Target, the L-amino acid ligase C-terminal domain-containing protein from Chloroflexota: MILRHAIGEEVQSVERDTYAAGVMMIPIPSAGMLKAVKGVEEAEAVPLITGVEITAQLHHLLVPLPEGASYLGFIFARGDTPEAVEEAIRQAHSRLHFEIRREIPVLSMR
Starting binder, a nanobody: EVQLVESGGGVVQPGGSLRLSCVASRISERVEIDAWYRQTPGNQRDWLATILPGGEIIYADSVKGRFTVSRDNAKNTVYLQMNSLRPEDTALYYCRDFLHSYWGQGTLVTVSS

Predicted starting complex, target first:
Amino acid sequence: MILRHAIGEEVQSVERDTYAAGVMMIPIPSAGMLKAVKGVEEAEAVPLITGVEITAQLHHLLVPLPEGASYLGFIFARGDTPEAVEEAIRQAHSRLHFEIRREIPVLSMR
Amino acid sequence: EVQLVESGGGVVQPGGSLRLSCVASRISERVEIDAWYRQTPGNQRDWLATILPGGEIIYADSVKGRFTVSRDNAKNTVYLQMNSLRPEDTALYYCRDFLHSYWGQGTLVTVSS
């Protein structure tokens, strides 16, 4: 098993005997309140995608890494090669849109 | 055909513990049980934990520190150890194989005083 990281540490893929598999930990792009998630069905329709799971809750405060400790969700794929899997995940991610309301000024958090 | 079977559910008092198991039936393909979810009536399934390809386990904030996932690959079994249970943990618990999009039938956990 060879573990691969892509797009920093948000995407991992592995190669098995007969397939490759991968996951993206969907990064939080900005601080704020999560208002809506769109494009999930479009992302799930991308070839090789086996699941799109949104784990962030609507109307909850999002804090990006490194200050925060969470993700918006996961994108899973399976295919013939790690490269195909990673490309499918990036395509699915591009279909997602997170509506984030920036209601909190930048503050020093303790 | 693949069949995931959850077990270990039951009735427990607040503060108690339960250990759930998820076993994949015999199949011609390898099955990787990679996640736990739970569901209450009338609501969407809530994600609890995911085992990443590299073996790291990521937990939902609501269960982090209380729930622990482990895997026994030789038995094709994944476990969910649930400690410090609260009434809001009452739900039907599911395991999932994300690589093949398989779901189990669920096991019921009831936490009540």

Everything said here about structure and binding comes from computer predictions, not from laboratory measurements.

Design 1: E56Y

This replacement in the binder's CDR2 was expected to hurt binding, so the start remained the current lead. E56 had only grazed the target's Q12, and Y56 settled into no reliable position in the model. Little contact was at stake, so the contacts don't really explain the drop.

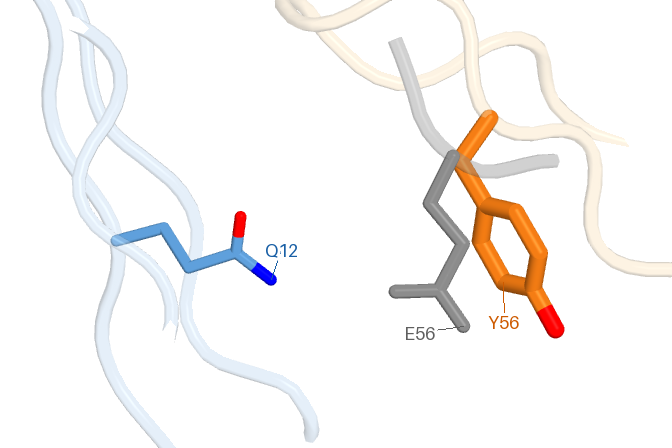
Close-up of E56Y near the target's Q12, with the old side chain in gray, the new one in orange and the target's residue in blue. Only one of the repeated predictions is pictured each time, with dashes for its possible hydrogen bonds; the description keeps to bonds found in a majority of the models.

Design 2: R96G

Replacing R96, in CDR3, with glycine was expected to hurt, and the change was dropped. The arginine had formed a salt bridge with the target's E53. Glycine has no side chain to carry a charge, which probably accounts for the loss.

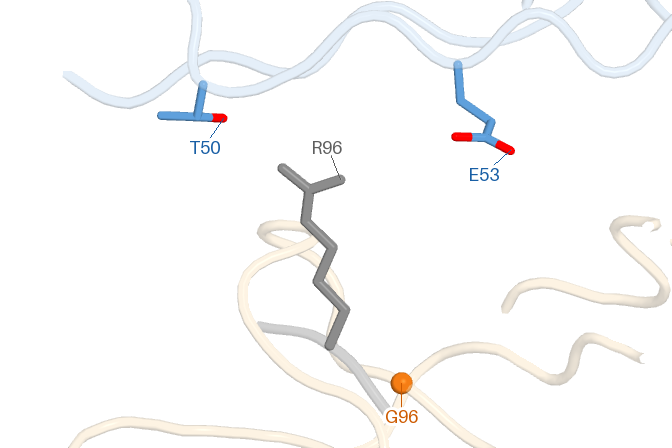
Close-up of R96G, with the target's T50 and E53.

Design 3: R30P and L52E

Together, these replacements in CDR1 and CDR2 were expected to hurt badly, and neither was kept. R30 had sat close to the target's R16, a like charge, while L52 had packed against the target's M25. Neither new residue held a dependable place. A likely problem is the charge that L52E brings to a greasy contact, though the pair doesn't show how much each change cost.

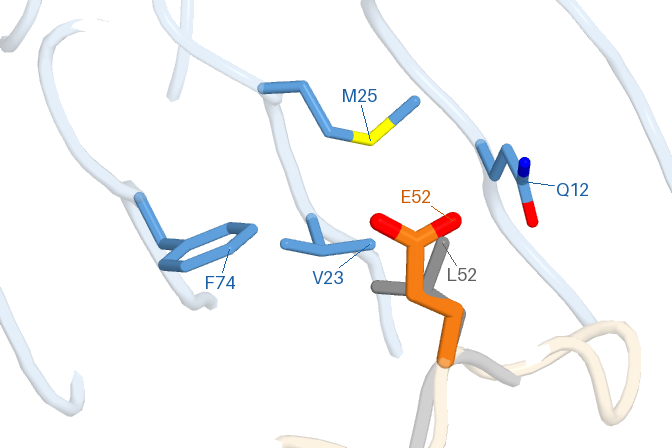
Close-up of L52E laid onto the earlier design's pose, with the target's Q12, V23, M25 and F74.

Design 4: L52K and L99D

This pair, in CDR2 and CDR3, was also expected to hurt badly, leaving the current lead unchanged. L52 had rested on the target's M25 and L99 on its Y19; the model placed neither replacement with confidence. Both swaps put a charge where a greasy side chain had been, a plausible reason for the fall, but the two effects can't be separated.

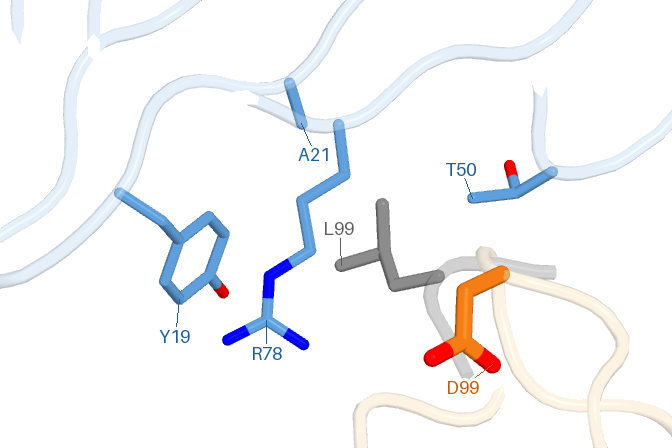
Close-up of L99D laid onto the earlier design's pose, with the target's Y19, A21, T50 and R78.

Design 5: T50F and L99F

Here the replacements, in CDR2 and CDR3, were expected to help, and both were carried forward. The binder's T50 had touched only the target's F74, whereas F50 reached E53, F74 and F76. L99 had leaned on Y19; F99 instead covered A21, G22 and F76. The salt bridge from the binder's R96 to the target's E53 disappeared, yet the prediction still improved. Larger aromatic surfaces probably suited this greasy patch, with the credit shared between the two.

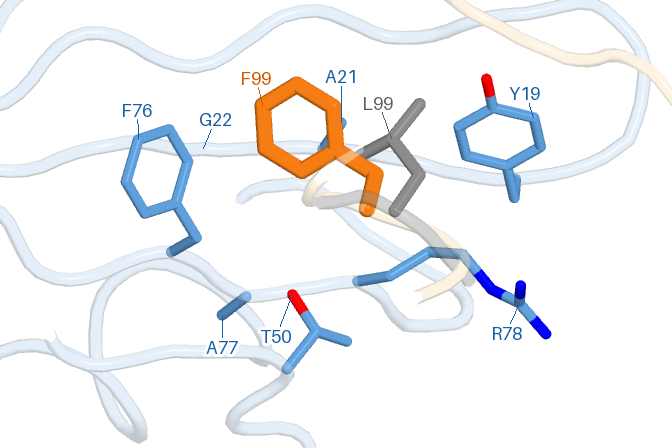
Close-up of L99F, with the target's Y19, A21, G22, T50, F76, A77 and R78.

Design 6: F50Y and L52F

Both replacements fell in CDR2, and the pair was expected to hurt badly, so the current lead kept F50 and L52. F50 had packed on the target's E53, F74 and F76, and L52 on its Q12 and M25. Neither new side chain found a trustworthy position. Tyrosine adds a polar hydroxyl and phenylalanine adds bulk; either might have disturbed the fit.

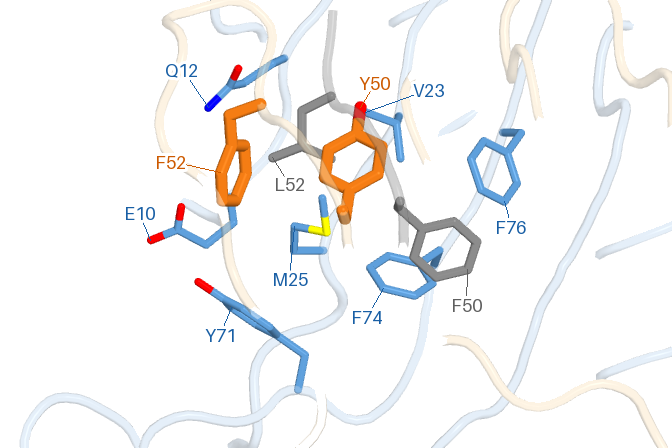
Close-up of F50Y and L52F, with the target's E10, Q12, V23, M25, Y71, F74 and F76.

Design 7: F50Y and F99I

With one change in CDR2 and one in CDR3, this design was expected to hurt badly and was set aside. At stake were F50's contacts with the target's E53, F74 and F76, and F99's with A21, G22 and F76. The model was sure of neither replacement's placement. Tyrosine's added polarity is one possible cause, but this pair alone couldn't say which change did the damage.

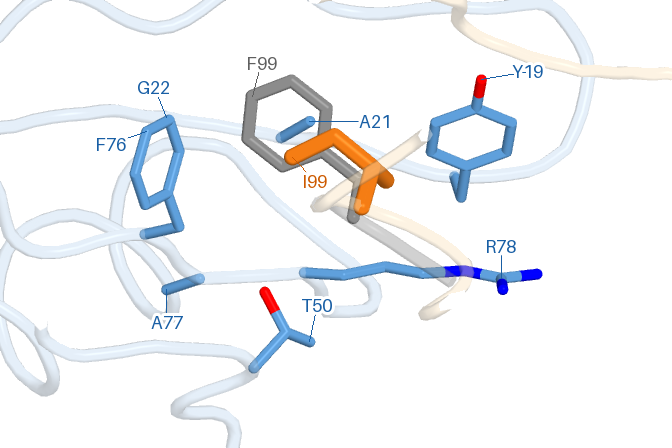
Close-up of F99I, with the target's Y19, A21, G22, T50, F76, A77 and R78.

Design 8: F98M

This single CDR3 replacement was expected to help, and M98 joined the current lead. The backbone hydrogen bond to the target's T50 survived, as did packing on F76, while contact with G51 was lost. Nearby, the binder's L52 gained V23 and F99 gained A77, although E32's salt bridge with the target's R16 was lost. Methionine is greasy but slimmer and more flexible, which may have let its neighbors settle better.

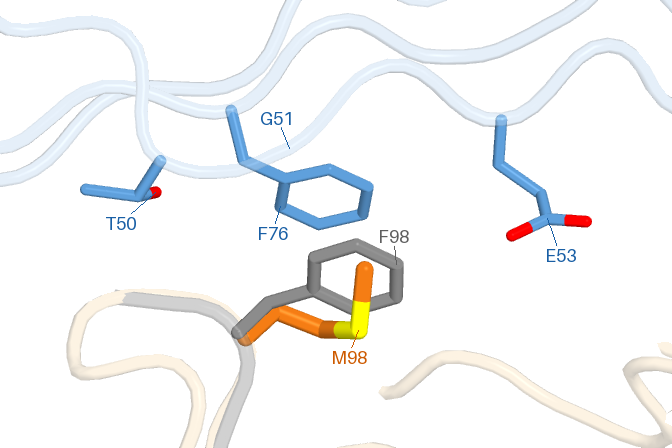
Close-up of F98M, with the target's T50, G51, E53 and F76.

Design 9: R30E and F99R

These replacements in CDR1 and CDR3 were expected to hurt badly, and the current lead stood. E30 kept the backbone hydrogen bond and packing that R30 had made with the target's Y19, and the binder's E32 regained its salt bridge with R16. F99, however, had covered A21, G22, F76, A77 and R78, with a backbone hydrogen bond to R78; R99 kept only A21. That lost greasy contact looks like the likelier cause, though the pair doesn't prove it.

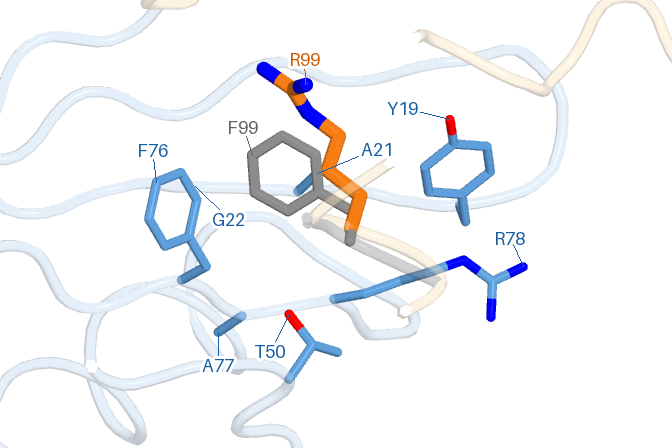
Close-up of F99R, with the target's Y19, A21, G22, T50, F76, A77 and R78.

Design 10: F99R

Made alone, the CDR3 replacement was still expected to hurt badly, and F99 stayed. Again R99 kept only the target's A21. Hydrogen bonds from the binder's G54 to Q12 and S101 to T50 also vanished. This design showed that arginine at 99 was enough to cause a large predicted loss, probably because a charged side chain is a poor substitute for a greasy one here.

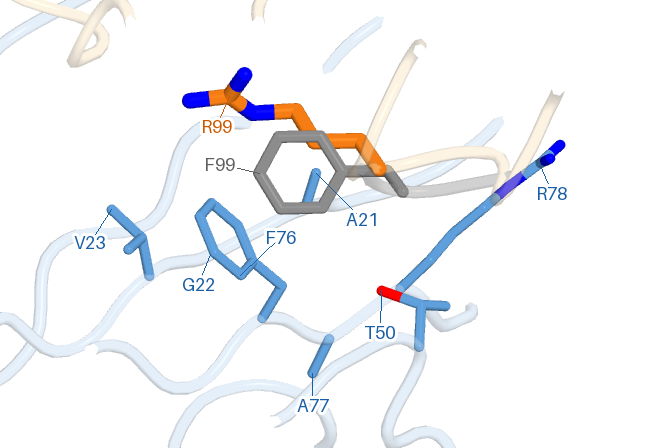
Close-up of F99R, with the target's A21, G22, V23, T50, F76, A77 and R78.

Design 11: R30Q and F99I

This CDR1 and CDR3 pair was expected to help, and both replacements were adopted. Q30 gave up the backbone hydrogen bond to the target's Y19 but still packed there and gained a hydrogen bond to T18. I99 kept A21, F76 and R78, including the backbone hydrogen bond to R78. The binder's E32 now formed a salt bridge with R16 and a hydrogen bond to Y19. Isoleucine probably worked because it stayed greasy, but R30Q may have contributed just as much.

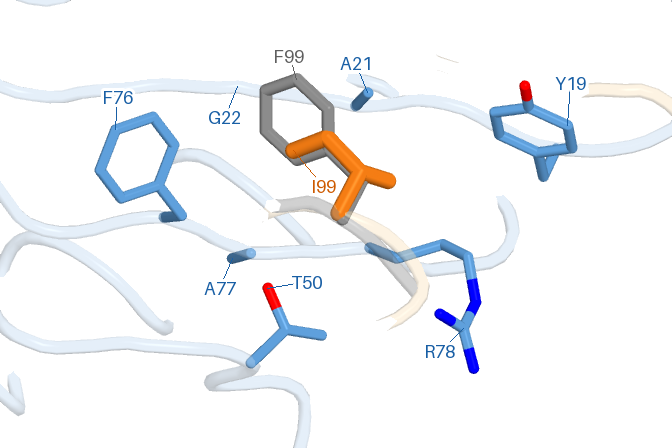
Close-up of F99I, with the target's Y19, A21, G22, T50, F76, A77 and R78.

Design 12: F50E and G54R

Two CDR2 replacements were expected to hurt badly together, so neither went forward. F50 had packed on the target's E53, F74 and F76, and G54 had made a backbone hydrogen bond to Q12. Neither replacement had a position the model could vouch for. E50 would put a negative charge near the target's own E53 and its phenylalanines, a likely mismatch, though G54R could share the blame.

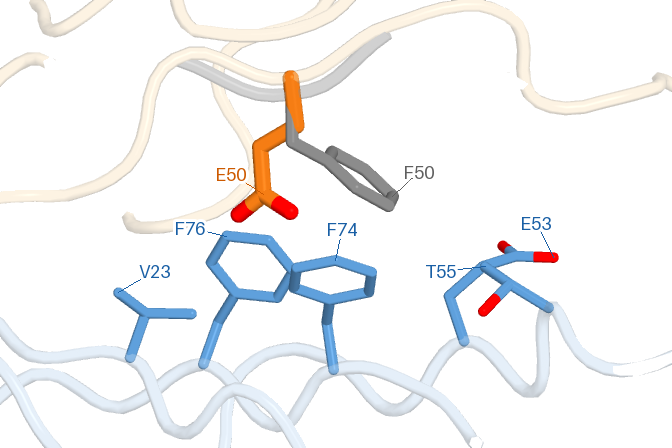
Close-up of F50E laid onto the earlier design's pose, with the target's V23, E53, T55, F74 and F76.

Design 13: E32N and M98L

Changing CDR1 and CDR3 in this way was expected to hurt badly, and the current lead was unchanged. E32 had made a salt bridge with the target's R16 and touched Y19; N32 kept only a hydrogen bond to R16. L98 preserved M98's contacts with T50 and F76. The binder's R96 regained its salt bridge with E53, without rescuing the design. Asparagine's lack of charge may have mattered most, but M98L wasn't tested separately.

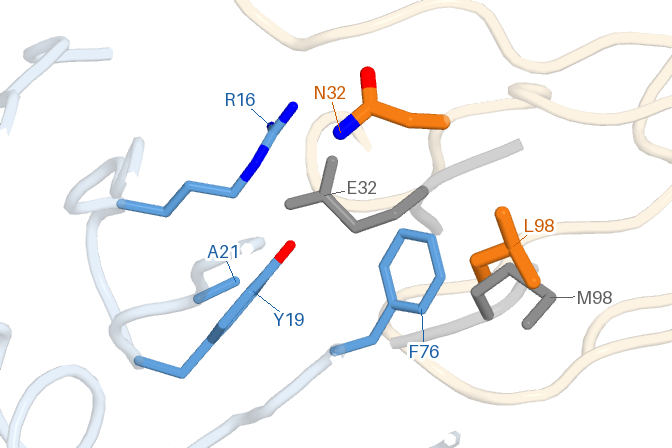
Close-up of M98L and E32N, with the target's R16, Y19, A21 and F76.

Design 14: G54N and H100A

This CDR2 and CDR3 pair was expected to hurt, and it was not kept. N54 held the backbone hydrogen bond to the target's Q12 and even added packing there. H100 had packed on Y19 and R78, while A100 only brushed R78. The binder's E32 also lost its salt bridge with R16. Alanine's small size is the simplest explanation, without clearing G54N.

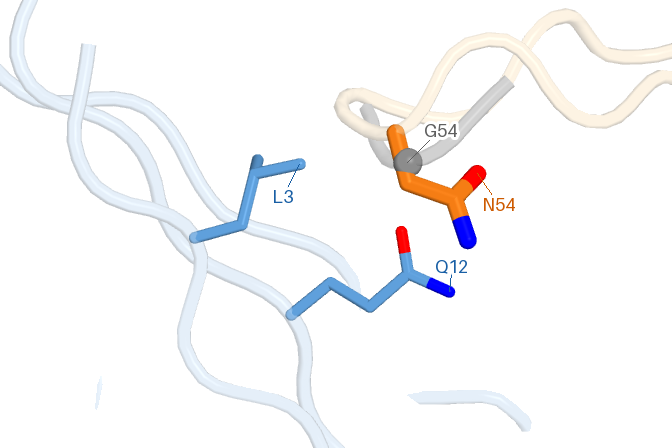
Close-up of G54N, with the target's L3 and Q12.

Design 15: F50L

On its own, this CDR2 replacement was expected to hurt badly, and F50 remained. L50 still packed on the target's F74 and F76 but lost E53. Elsewhere, the binder's Q30 lost its hydrogen bond to T18 and L52 its contact with V23. Leucine is smaller and not aromatic, which may be why it fell short, though the listed contacts seem too little changed to explain so large a drop.

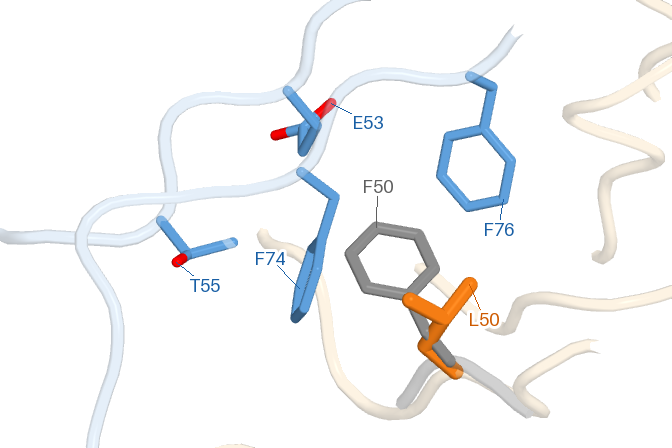
Close-up of F50L, with the target's E53, T55, F74 and F76.

Design 16: P53L and I58Y

These CDR2 replacements were expected to help, and both entered the current lead. P53 had packed on the target's Q12, V14 and V23. L53 kept all three, added S13, A21 and G22, and made a backbone hydrogen bond to Q12. Y58 held I58's contact with F74 and added Y71. More side-chain surface probably helped, but the two contributions weren't separated.

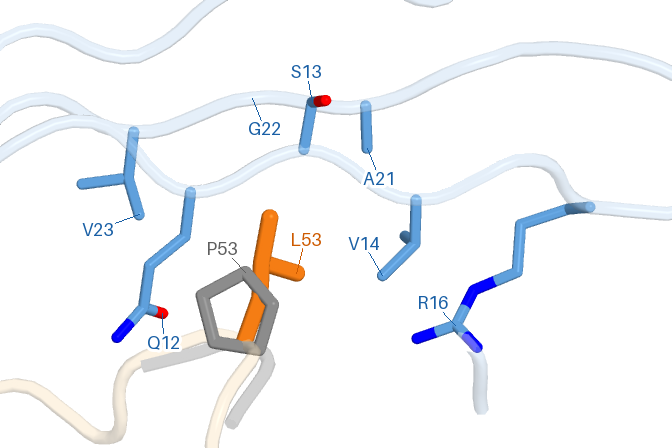
Close-up of P53L, with the target's Q12, S13, V14, R16, A21, G22 and V23.

Design 17: R96K and S101D

This CDR3 pair was expected to make almost no difference, and the current lead was retained. R96 had by then only skimmed the target's T50, and K96 made no steady contact. S101's side chain had hydrogen-bonded to the backbone of T50, while D101 merely grazed that residue. With R96 contributing so little, its replacement probably cost little; why losing the S101 bond didn't show is unclear.

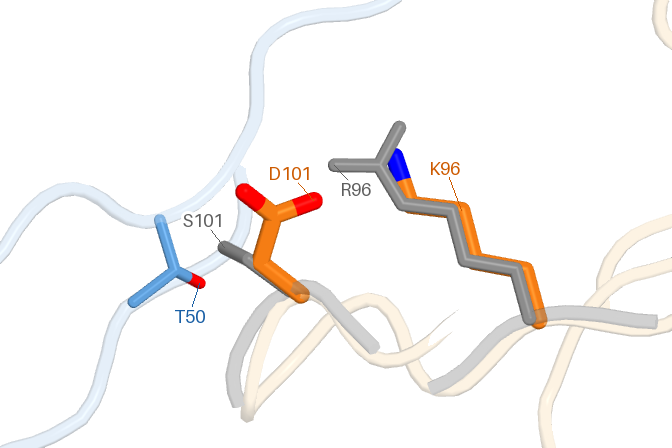
Close-up of S101D and R96K, with the target's T50.

The best design

The overall best was design 16, which is expected to bind far better than the start. It carries R30Q, T50F, P53L, I58Y, F98M and L99I.

Final binder: EVQLVESGGGVVQPGGSLRLSCVASRISEQVEIDAWYRQTPGNQRDWLAFILLGGEIYYADSVKGRFTVSRDNAKNTVYLQMNSLRPEDTALYYCRDMIHSYWGQGTLVTVSS

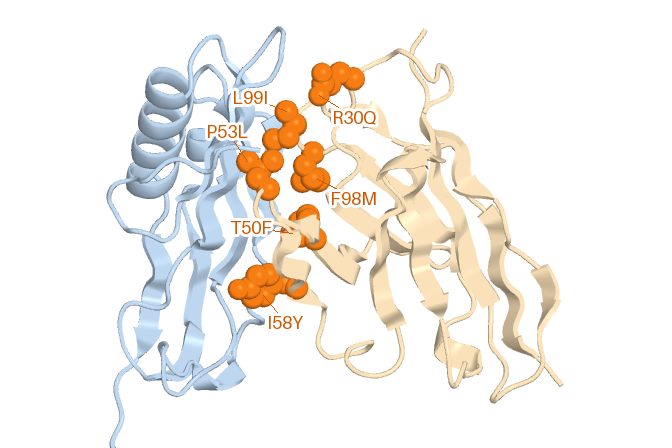
The whole final complex, with the target in pale blue, the binder in pale orange and the side chains that differ from the start shown as orange spheres.

What this target wants from a binder

The predictions favor a greasy core built from CDR2 and CDR3, facing the target's A21, V23, F74 and F76. Position 50 has the clearest preference: phenylalanine. Leucine alone was expected to hurt badly, and the pairs containing tyrosine or glutamate fared no better. Position 99 favors a greasy side chain, either phenylalanine or isoleucine; arginine alone was expected to do serious harm, and aspartate failed as part of a pair. At 98, methionine is favored over phenylalanine, while leucine remains unresolved.

Leucine looks best kept at 52, since glutamate, lysine and phenylalanine all appeared in failing pairs. Leucine at 53 and tyrosine at 58 are favored together, with their separate merits unknown.

Around that core, polar contacts seem to help. E32 suits the target's R16, and Q30 fits beside it, though both were tested only in pairs. Keeping E56, G54 and H100 is the safer choice, with the last two again judged only in pairs. R96 mattered at the start, but its salt bridge later proved dispensable in the predictions. Above all, they advise against putting charge into the greasy patch at 50 or 99.